Target, an HhH-GPD domain-containing protein from Mycenaceae: MPPRKKQKTATAASTASNPSPDFPSASLLTLALTHHPYALSLRSKEHTKTPDALTDLDAWLTTTLSAKIASAQPITKPDMTSLMKWKLARGKSRPTLLGLVASNAEALVMRSTSAALQTVRAATDIDGALLALPDACALRGVGAATASALLTLHPPHLLPFMSDEAAAFFVSSLGGIKYTDAFYAKFARAMRGTVVRLNADLAADAQIWDCMKLERALFALNILRKHGEEGILDADPGSSTSPSGSLKRRRDGGDE

Starting minibinder: MSKEQLEKLLQMNVNIYFEIKDELDEIIASDDSSEEEKEEAREILENQKEGIKETYEEIKALDN

Computed backbone of the complex, before any changes:
């Protein structure tokens, strides 16, 4: 601690603080990202009433809503309501919060989201992108976490969605999740720092990471762990759950 | 964020709190609300109040 704290060499490292030893490796995150559709299906099935609802909303979000944002089309009240349904299906059911979002006037929704997205569109770094928060948070039921679900969709995805699942990986550095704008800013900077670190280890034409992909990787890993299915990531020979495959072979009974 | 930007955010958080408070207080007080609905309403209000407090504290820290 003291050598890292207040020492010139420690402060000369311009990246975010070194990740905890428990933070997922780059190779584990890559595998988790490729399994995001499966992890999402596990969460979708937890909602037994409509088992495909979340996967359908996610498909709509990543195609239709993303295309509207990329082409600067207006975000309507039905768009925000569907986005909120996606967020709550992915996390926890919050019918009162959904009702608050739905209670906003159409004109206010369109003005507030347009202003926030214009700020994100003009931003070249995380600090500029975070200036979008006041406009997005002018809507009833829309705090930074909900706003981030919209804002993360704008390329190059400077802002992450703050899911509980992703935030869980930052407890050692940020403490337990708070649904406040101040906490979101800390989370967003930590996620952005992680993205920069992950890409720094890749050739320029192979730099795949952004805050949207990182959140999806962390979400997938979280869900797989909660369902006892992280082992699916070990299916690839020479799996990256450890630097050597030997740790995989020490699993009791499962190595046959 | 700058102090000016944090002050804008604080104003928005306060405005939203007062826009939603009466509706959520009615849910909390109603015999027609389930305990789960009351707990959700309390959590929404508490998160909003915590956000106001944290943003205010961040502004004060910039004055040091």
């Amino acid at each position: 601690m003291p050598p890292r704290k207040k020492q010139k060499t420690a402060t000369a490292a311009s990246t975010a603080s070194n990740p905890s030893p428990d933070f997922p490796s780059a190779s584990l995150l890559t595998l988790a990202l490729t399994h995001h559709p499966y992890a999402l299906s596990l969460r979708s099935k937890e909602h037994t009433k409509t088992p495909d609802a979340l996967t359908d909303l996610d498909a709509w979000l990543t195609t239709t809503l993303s295309a509207k944002i990329a082409s600067a089309q207006p975000i309507t009240k039905p768009d925000m309501t569907s986005l909120m349904k996606w967020k709550l299906a992915r996390g926890k059911s919050r019918p009162t919060l959904l009702g608050l979002v739905a209670s906003n006037a159409e004109a206010l929704v369109m003005r507030s989201t347009s202003a926030a997205l214009q700020t994100v569109r003009a931003a070249t770094d995380i600090d500029g992108a975070l200036l979008a928060l006041p406009d997005a948070c002018a809507l009833r039921g829309v705090g930074a976490a909900t706003a981030s679900a919209l804002l993360t969709l704008h390329p190059p995805h400077l802002l992450p969605f703050m899911s509980d699942e992703a935030a869980a990986f930052f407890v050692s550095s940020l403490g337990g999740i708070k649904y406040t704008d101040a906490f979101y800013a800390k989370f967003a900077r930590a996620m952005r720092g992680t993205v920069v670190r992950l890409n720094a280890d890749l050739a320029a034409d192979a730099q795949i990471w952004d805050c949207m992909k990182l959140e999806r990787a962390l979400f997938a890993l979280n869900i797989l762990r909660k369902h006892g299915e992280e082992g699916i990531l070990d299916a690839d020979p020479g799996s990256s759950t450890s630097p050597s495959g030997s740790l995989k072979r020490r699993r009791d009974g499962g190595d046959e | 964020m700058s102090k000016e930007q944090l002050e804008k955010l604080l104003q928005m958080n306060v405005n939203i709190y007062f826009e939603i408070k009466d509706e959520l207080d009615e849910i909390i007080a109603s015999d027609d609300s389930s305990e789960e609905e009351k707990e959700e309403a309390r959590e929404i209000l508490e998160n909003q109040k915590e956000g106001i407090k944290e943003t205010y504290e961040e502004i004060k820290a910039l004055d040091n």

The target site spans Lys92–Leu100, Leu131–Arg140 and Lys178–Phe183. Helix 1 of the binder lies mainly against the middle stretch, and helix 2 against the other two. The binder has 64 residues, so all higher numbers belong to the target. Every structure and outcome here comes from computation, not from laboratory measurement.

## Candidate 1

The swaps are p.Ile16Leu and p.Glu54Asp. Binder Ile16 rests against target Ala138, Leu139 and Arg140, while Glu54 pairs with Lys178 and hydrogen-bonds to Thr180. When they are modeled, the complex is strongly destabilized. No reliable pose emerges to explain why such conservative changes cost so much.

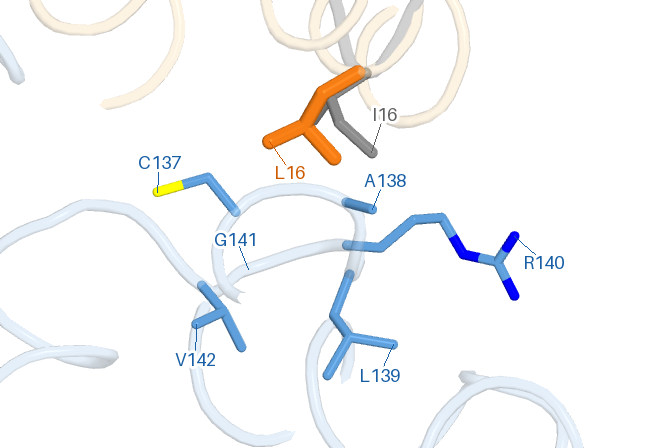
Swap p.Ile16Leu overlaid on the earlier pose near Ala138 and Arg140, with the old side chain gray, the new orange and target residues blue. These views use one predicted model apiece and draw its polar contacts as dashes; the description keeps to bonds found in a majority of the models.

## Candidate 2

This candidate combines p.Met12Glu, p.Glu23Asp and p.Glu54Ala. Met12 touches target Ala138, Glu23 grazes Leu100, and Glu54 holds Lys178 and Thr180. Evaluated computationally, the set hurts binding badly. Its placement is uncertain, but alanine cannot make glutamate's polar bonds, and a charge may suit Ala138 poorly.

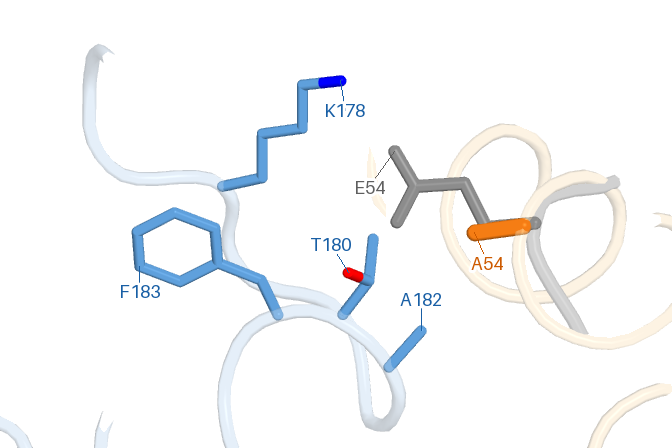
Swap p.Glu54Ala overlaid near target Lys178 and Thr180.

## Candidate 3

Swaps p.Ile20Tyr and p.Gly51Leu replace an isoleucine lying against target Leu100 and Arg140 and a glycine skimming Thr180. The predicted effect on affinity is highly detrimental. No dependable pose results; both swaps add bulk, so crowding is plausible.

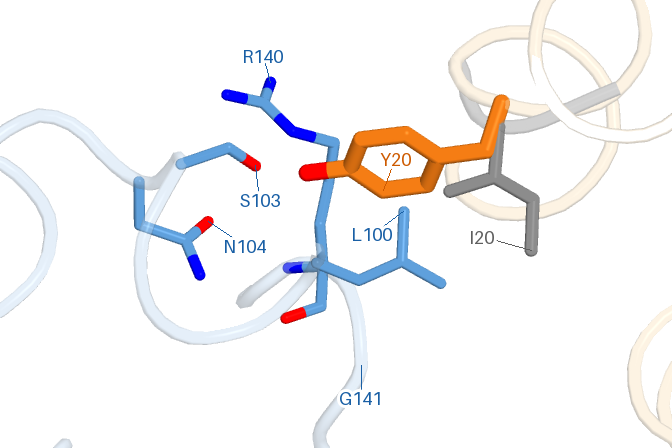
Swap p.Ile20Tyr overlaid near target Leu100 and Arg140.

## Candidate 4

Here p.Leu9Lys alters a contact with target Pro134 and Asp181, and p.Ile20Ala one with Leu100 and Arg140. The variant's predicted grip is looser than before, leaving the starting design as the running best. The pose is unresolved, though both swaps could sacrifice hydrophobic packing.

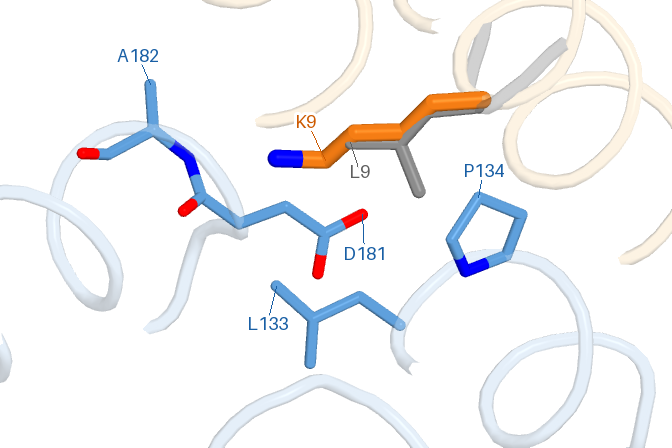
Swap p.Leu9Lys overlaid near target Pro134 and Asp181.

## Candidate 5

Swaps p.Glu40Asp and p.Glu54Asp shorten two helix 2 acids. Glu40 touches target Arg94 and hydrogen-bonds to Thr96 and the Thr96–Leu97 backbone; Glu54 engages Lys178 and Thr180. The computed verdict is improved binding, and both carry forward.

Asp40 keeps the backbone bonds and adds a salt bridge to Arg94, while binder Glu36 gains Ser93 and, with Glu37, Pro95. Asp54 keeps Thr180 but loses the Lys178 bridge here. The shorter acid at 40 may draw this end of the helix closer.

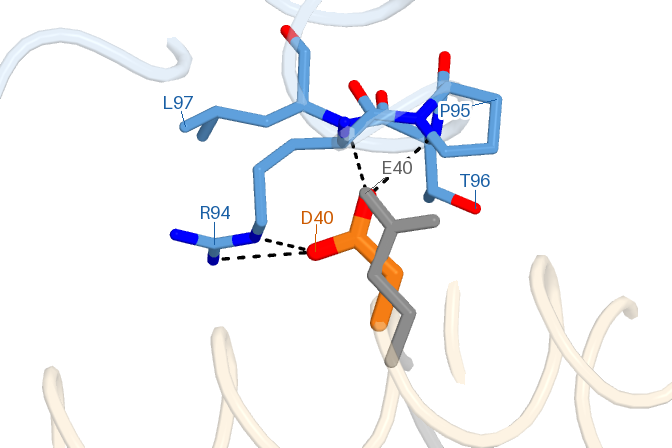
Swap p.Glu40Asp beside target Arg94 through Leu97.

## Candidate 6

In p.Met12Gln and p.Glu50Asp, the outgoing residues lean on target Ala138 and Thr180, respectively. This entry is a predicted improvement on the running best, and both swaps stay. Gln12 retains Ala138 and hydrogen-bonds to the Pro134 backbone, whereas Asp50 scarcely reaches Thr180. Glutamine offers methionine's reach with a polar tip, which may explain the pair's gain.

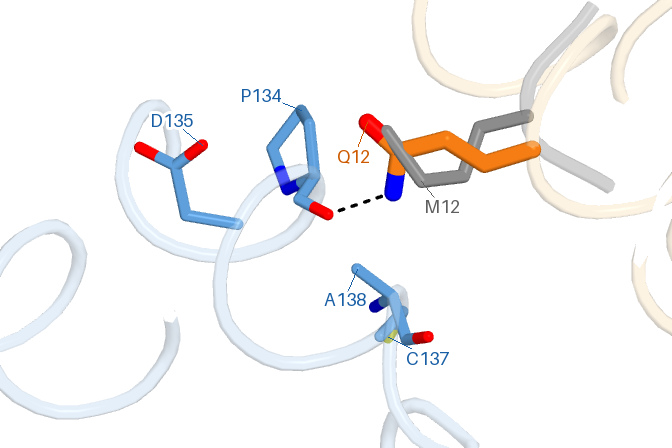
Swap p.Met12Gln beside target Pro134 and Ala138.

## Candidate 7

Swap p.Glu46Lys changes a residue without lasting target contact, and p.Gly51Gln the glycine near Thr180. When the pair is modeled, the complex is stabilized, and both are kept. Lys46 stays uninvolved, while Gln51 meets Thr180 and Asp181 and bonds to the latter's backbone. Filling this gap with a polar group plausibly outweighs the lost Leu9–Asp181 and Glu58–Ala182 contacts.

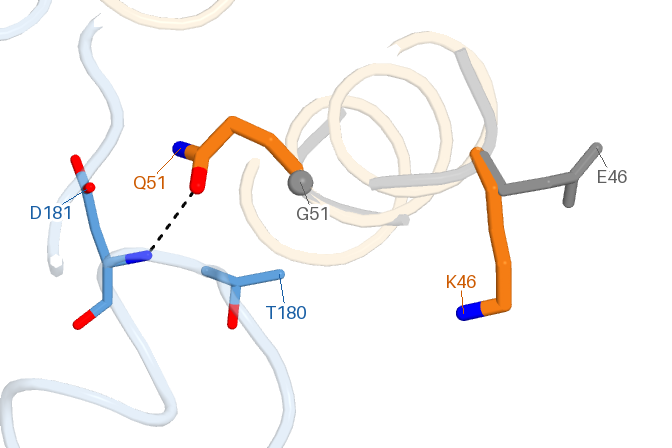
Swaps p.Gly51Gln and p.Glu46Lys with target Thr180 and Asp181.

## Candidate 8

Next come p.Glu43Arg and p.Gln51Asp. Glu43 forms salt bridges with target Lys92 and Arg94, and Gln51 holds the Asp181 backbone. On computed evaluation, the swaps hurt binding severely. There is no trustworthy pose, but each would bring like charges together, suggesting repulsion.

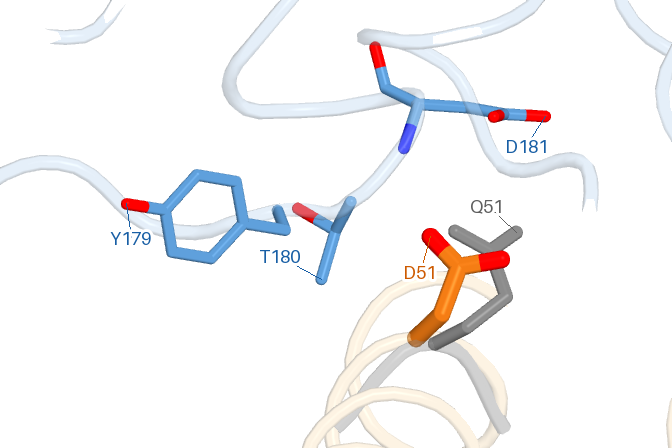
Swap p.Gln51Asp overlaid near target Thr180 and Asp181.

## Candidate 9

Helix 1 receives p.Asn13Ser, p.Ile16Leu and p.Asp22Pro. Of the old residues, only Ile16 now has a steady partner, target Ala138. The expected effect on affinity is beneficial, and all three carry forward.

Leu16 settles against Arg140, Glu58 regains Ala182, and Ser13 and Pro22 make no lasting contact. These changes do not clearly explain the gain. Leu16 also appears in candidate 1, so its value may depend on the surrounding sequence.

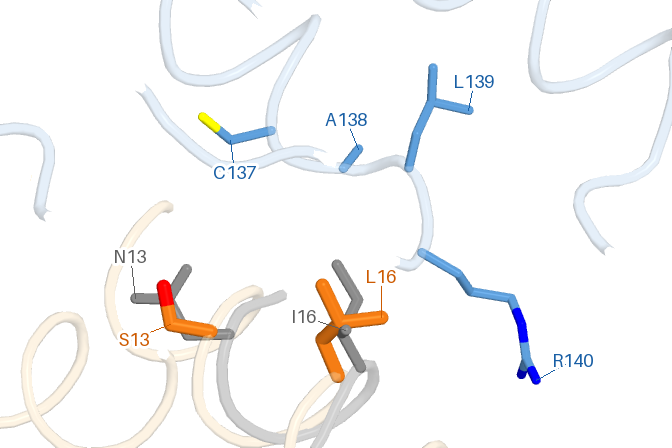
Swaps p.Ile16Leu and p.Asn13Ser with target Ala138 and Arg140.

## Candidate 10

The swaps are p.Glu36Tyr, p.Asp40Asn and p.Glu43Ile, removing three acids that line target Lys92–Leu97. The variant's modeled grip is far looser than before. Tyr36 still engages Ser93 and Pro95, but Asn40 loses its salt bridge and backbone bonds, and Ile43 only brushes Arg94. Neutralizing positions 40 and 43 is the likely cost.

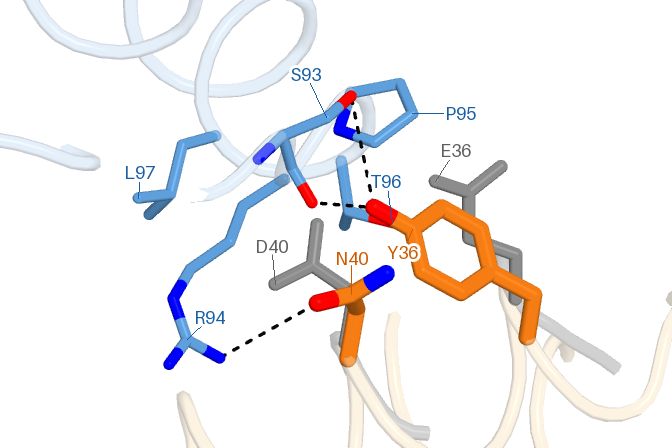
Swaps p.Asp40Asn and p.Glu36Tyr beside target Ser93 through Leu97.

## Candidate 11

This candidate carries p.Gln12Phe, p.Glu43Lys and p.Ile44Val. Gln12 bonds to target Pro134, Glu43 pairs with Lys92 and Arg94, and Ile44 nestles among Thr96, Leu97 and Leu100. The computed verdict is greatly worsened binding. Without a settled pose, charge reversal, a lost hydrogen bond and thinner packing all remain possible causes.

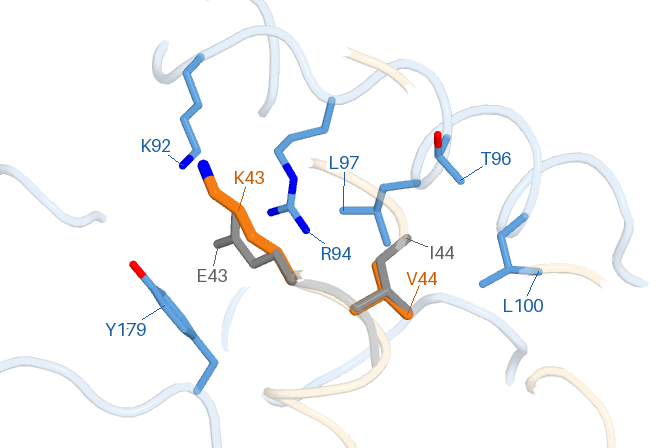
Swaps p.Ile44Val and p.Glu43Lys overlaid near target Lys92, Arg94 and Leu97.

## Candidate 12

Swap p.Gln5Lys alters a residue grazing target Leu131, and p.Glu36Asp one contacting Ser93 and Pro95. This entry shows essentially no predicted change from the running best and is not adopted. Lys5 stays marginal and Asp36 loses the Ser93 bond, while Asp40 gains Pro95. That hydrogen bond appears dispensable.

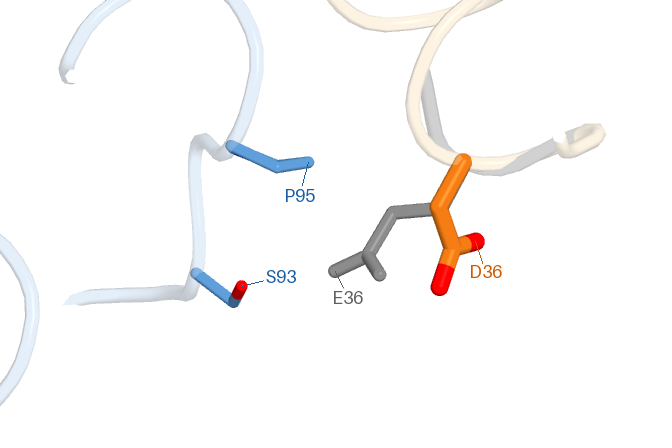
Swap p.Glu36Asp beside target Ser93 and Pro95.

## Candidate 13

Swaps p.Leu9Arg and p.Glu23Leu replace a leucine on target Pro134 and a glutamate now paired with Arg140. When they are modeled, the complex is largely unaffected, so neither is kept. Arg9 touches Pro134 and Cys137 and pairs with Asp181, while Leu23 gives up Arg140. One salt bridge may offset the other.

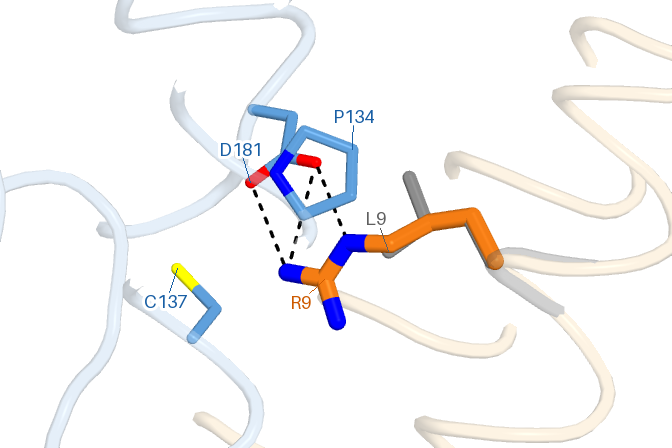
Swap p.Leu9Arg beside target Pro134, Cys137 and Asp181.

## Candidate 14

In p.Gln5His and p.Leu62Met, the old glutamine hardly reaches target Leu131 and the leucine has no steady partner. Evaluated computationally, the pair neither helps nor hurts binding appreciably and is set aside. Neither new residue engages the target, probably explaining the indifference, although Ile20 loses Leu100.

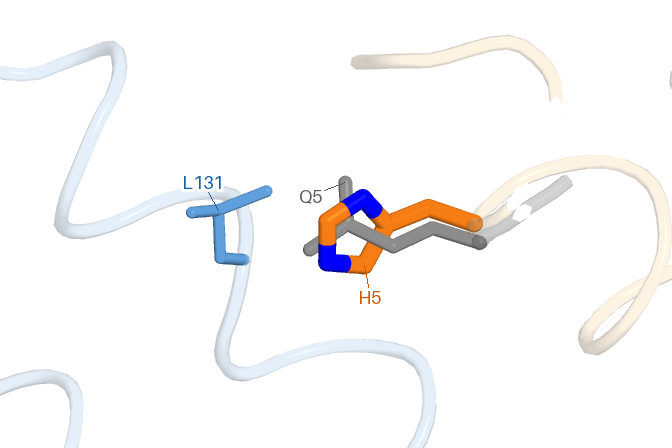
Swap p.Gln5His with target Leu131.

## Candidate 15

Here p.Glu43Pro replaces the partner of target Lys92 and Arg94, and p.Glu58Ser a contact with Ala182. The predicted effect on affinity is strongly detrimental. Pro43 touches Arg94 without either salt bridge, Ser58 only skims Ala182, and the Glu23–Arg140 and Glu36–Ser93 bonds disappear. Besides removing a charge, proline may distort helix 2.

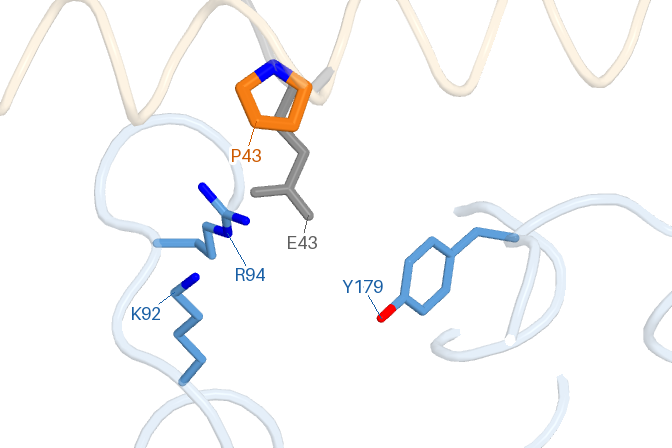
Swap p.Glu43Pro beside target Lys92 and Arg94.

## Candidate 16

The swaps are p.Ile44Leu and p.Asp54Leu. Ile44 sits against target Thr96, Leu97 and Leu100; Asp54 now pairs with Lys178 and bonds to Thr180. The variant's expected grip is much looser than before. Its pose is undetermined, but leucine cannot supply those polar bonds at 54, and its different branching may fit poorly at 44.

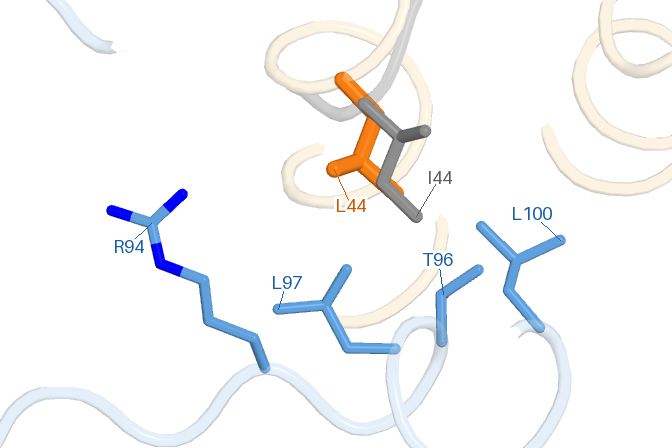
Swap p.Ile44Leu with target Thr96, Leu97 and Leu100.

## Candidate 17

This candidate joins p.Glu23Arg, p.Ile27Val and p.Asp40Arg. Glu23 and Asp40 pair with target Arg140 and Arg94, respectively, and Ile27 brushes Thr96. The computed verdict is sharply worsened binding. No convincing pose is found; arginines facing arginines would probably repel.

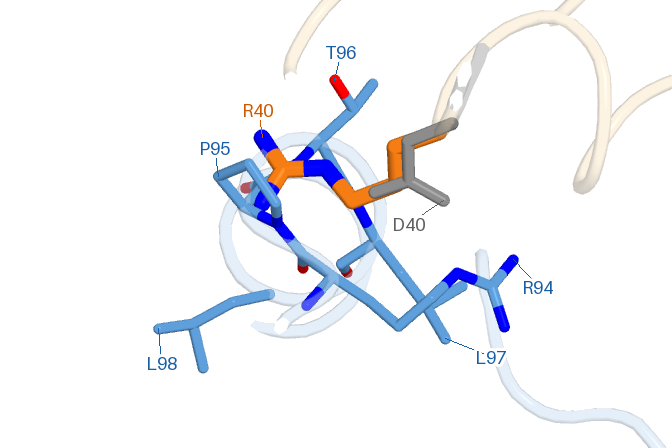
Swap p.Asp40Arg overlaid near target Arg94, Thr96 and Leu97.

## Candidate 18

Swap p.Leu9Ile changes a contact with target Pro134, and p.Glu37His a residue touching Pro95 and bonding through its backbone to Thr96. This entry is predicted to be about level with the running best, which stands. Both new residues preserve those contacts, suggesting tolerant positions, though the Glu23–Arg140 bridge lapses.

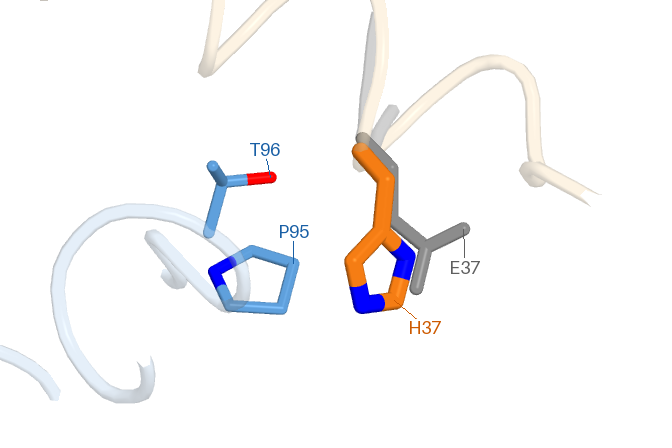
Swap p.Glu37His beside target Pro95 and Thr96.

## What the predictions favor

The overall best is candidate 9: MSKEQLEKLLQQSVNLYFEIKPELDEIIASDDSSEEEKEDAREILKNQKDQIKDTYEEIKALDN

It carries p.Met12Gln, p.Asn13Ser, p.Ile16Leu, p.Asp22Pro, p.Glu40Asp, p.Glu46Lys, p.Glu50Asp, p.Gly51Gln and p.Glu54Asp. Its interface is modeled with confidence, and it is predicted to bind far better than the start.

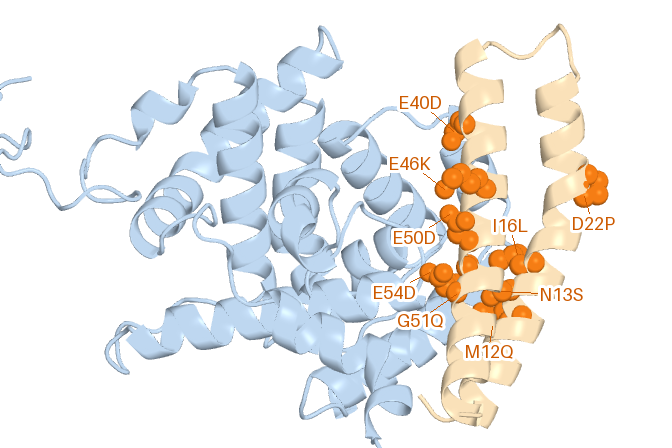
The final complex, with the target pale blue, the binder pale orange and changed side chains as orange spheres.

The predictions favor binder acids facing the target's basic residues: Asp40 and Glu43 at Arg94 and Lys92, Asp54 at Lys178, and Glu19 and the more dispensable Glu23 at Arg140. Aliphatic Leu16, Ile20 and Ile44 supply packing across Arg140, Leu100 and Leu97. Glutamines at 12 and 51 reach the target backbone at Pro134 and Asp181, while positions 5, 9, 36, 37 and 62 tolerate some change.

The predictions disfavor neutralizing or reversing the charges at 40 and 43, reshaping the isoleucines at 20 and 44, making 54 nonpolar, or placing acids or large hydrophobic residues at 12 and 51. Because every candidate combines swaps, these single-position preferences remain inferences.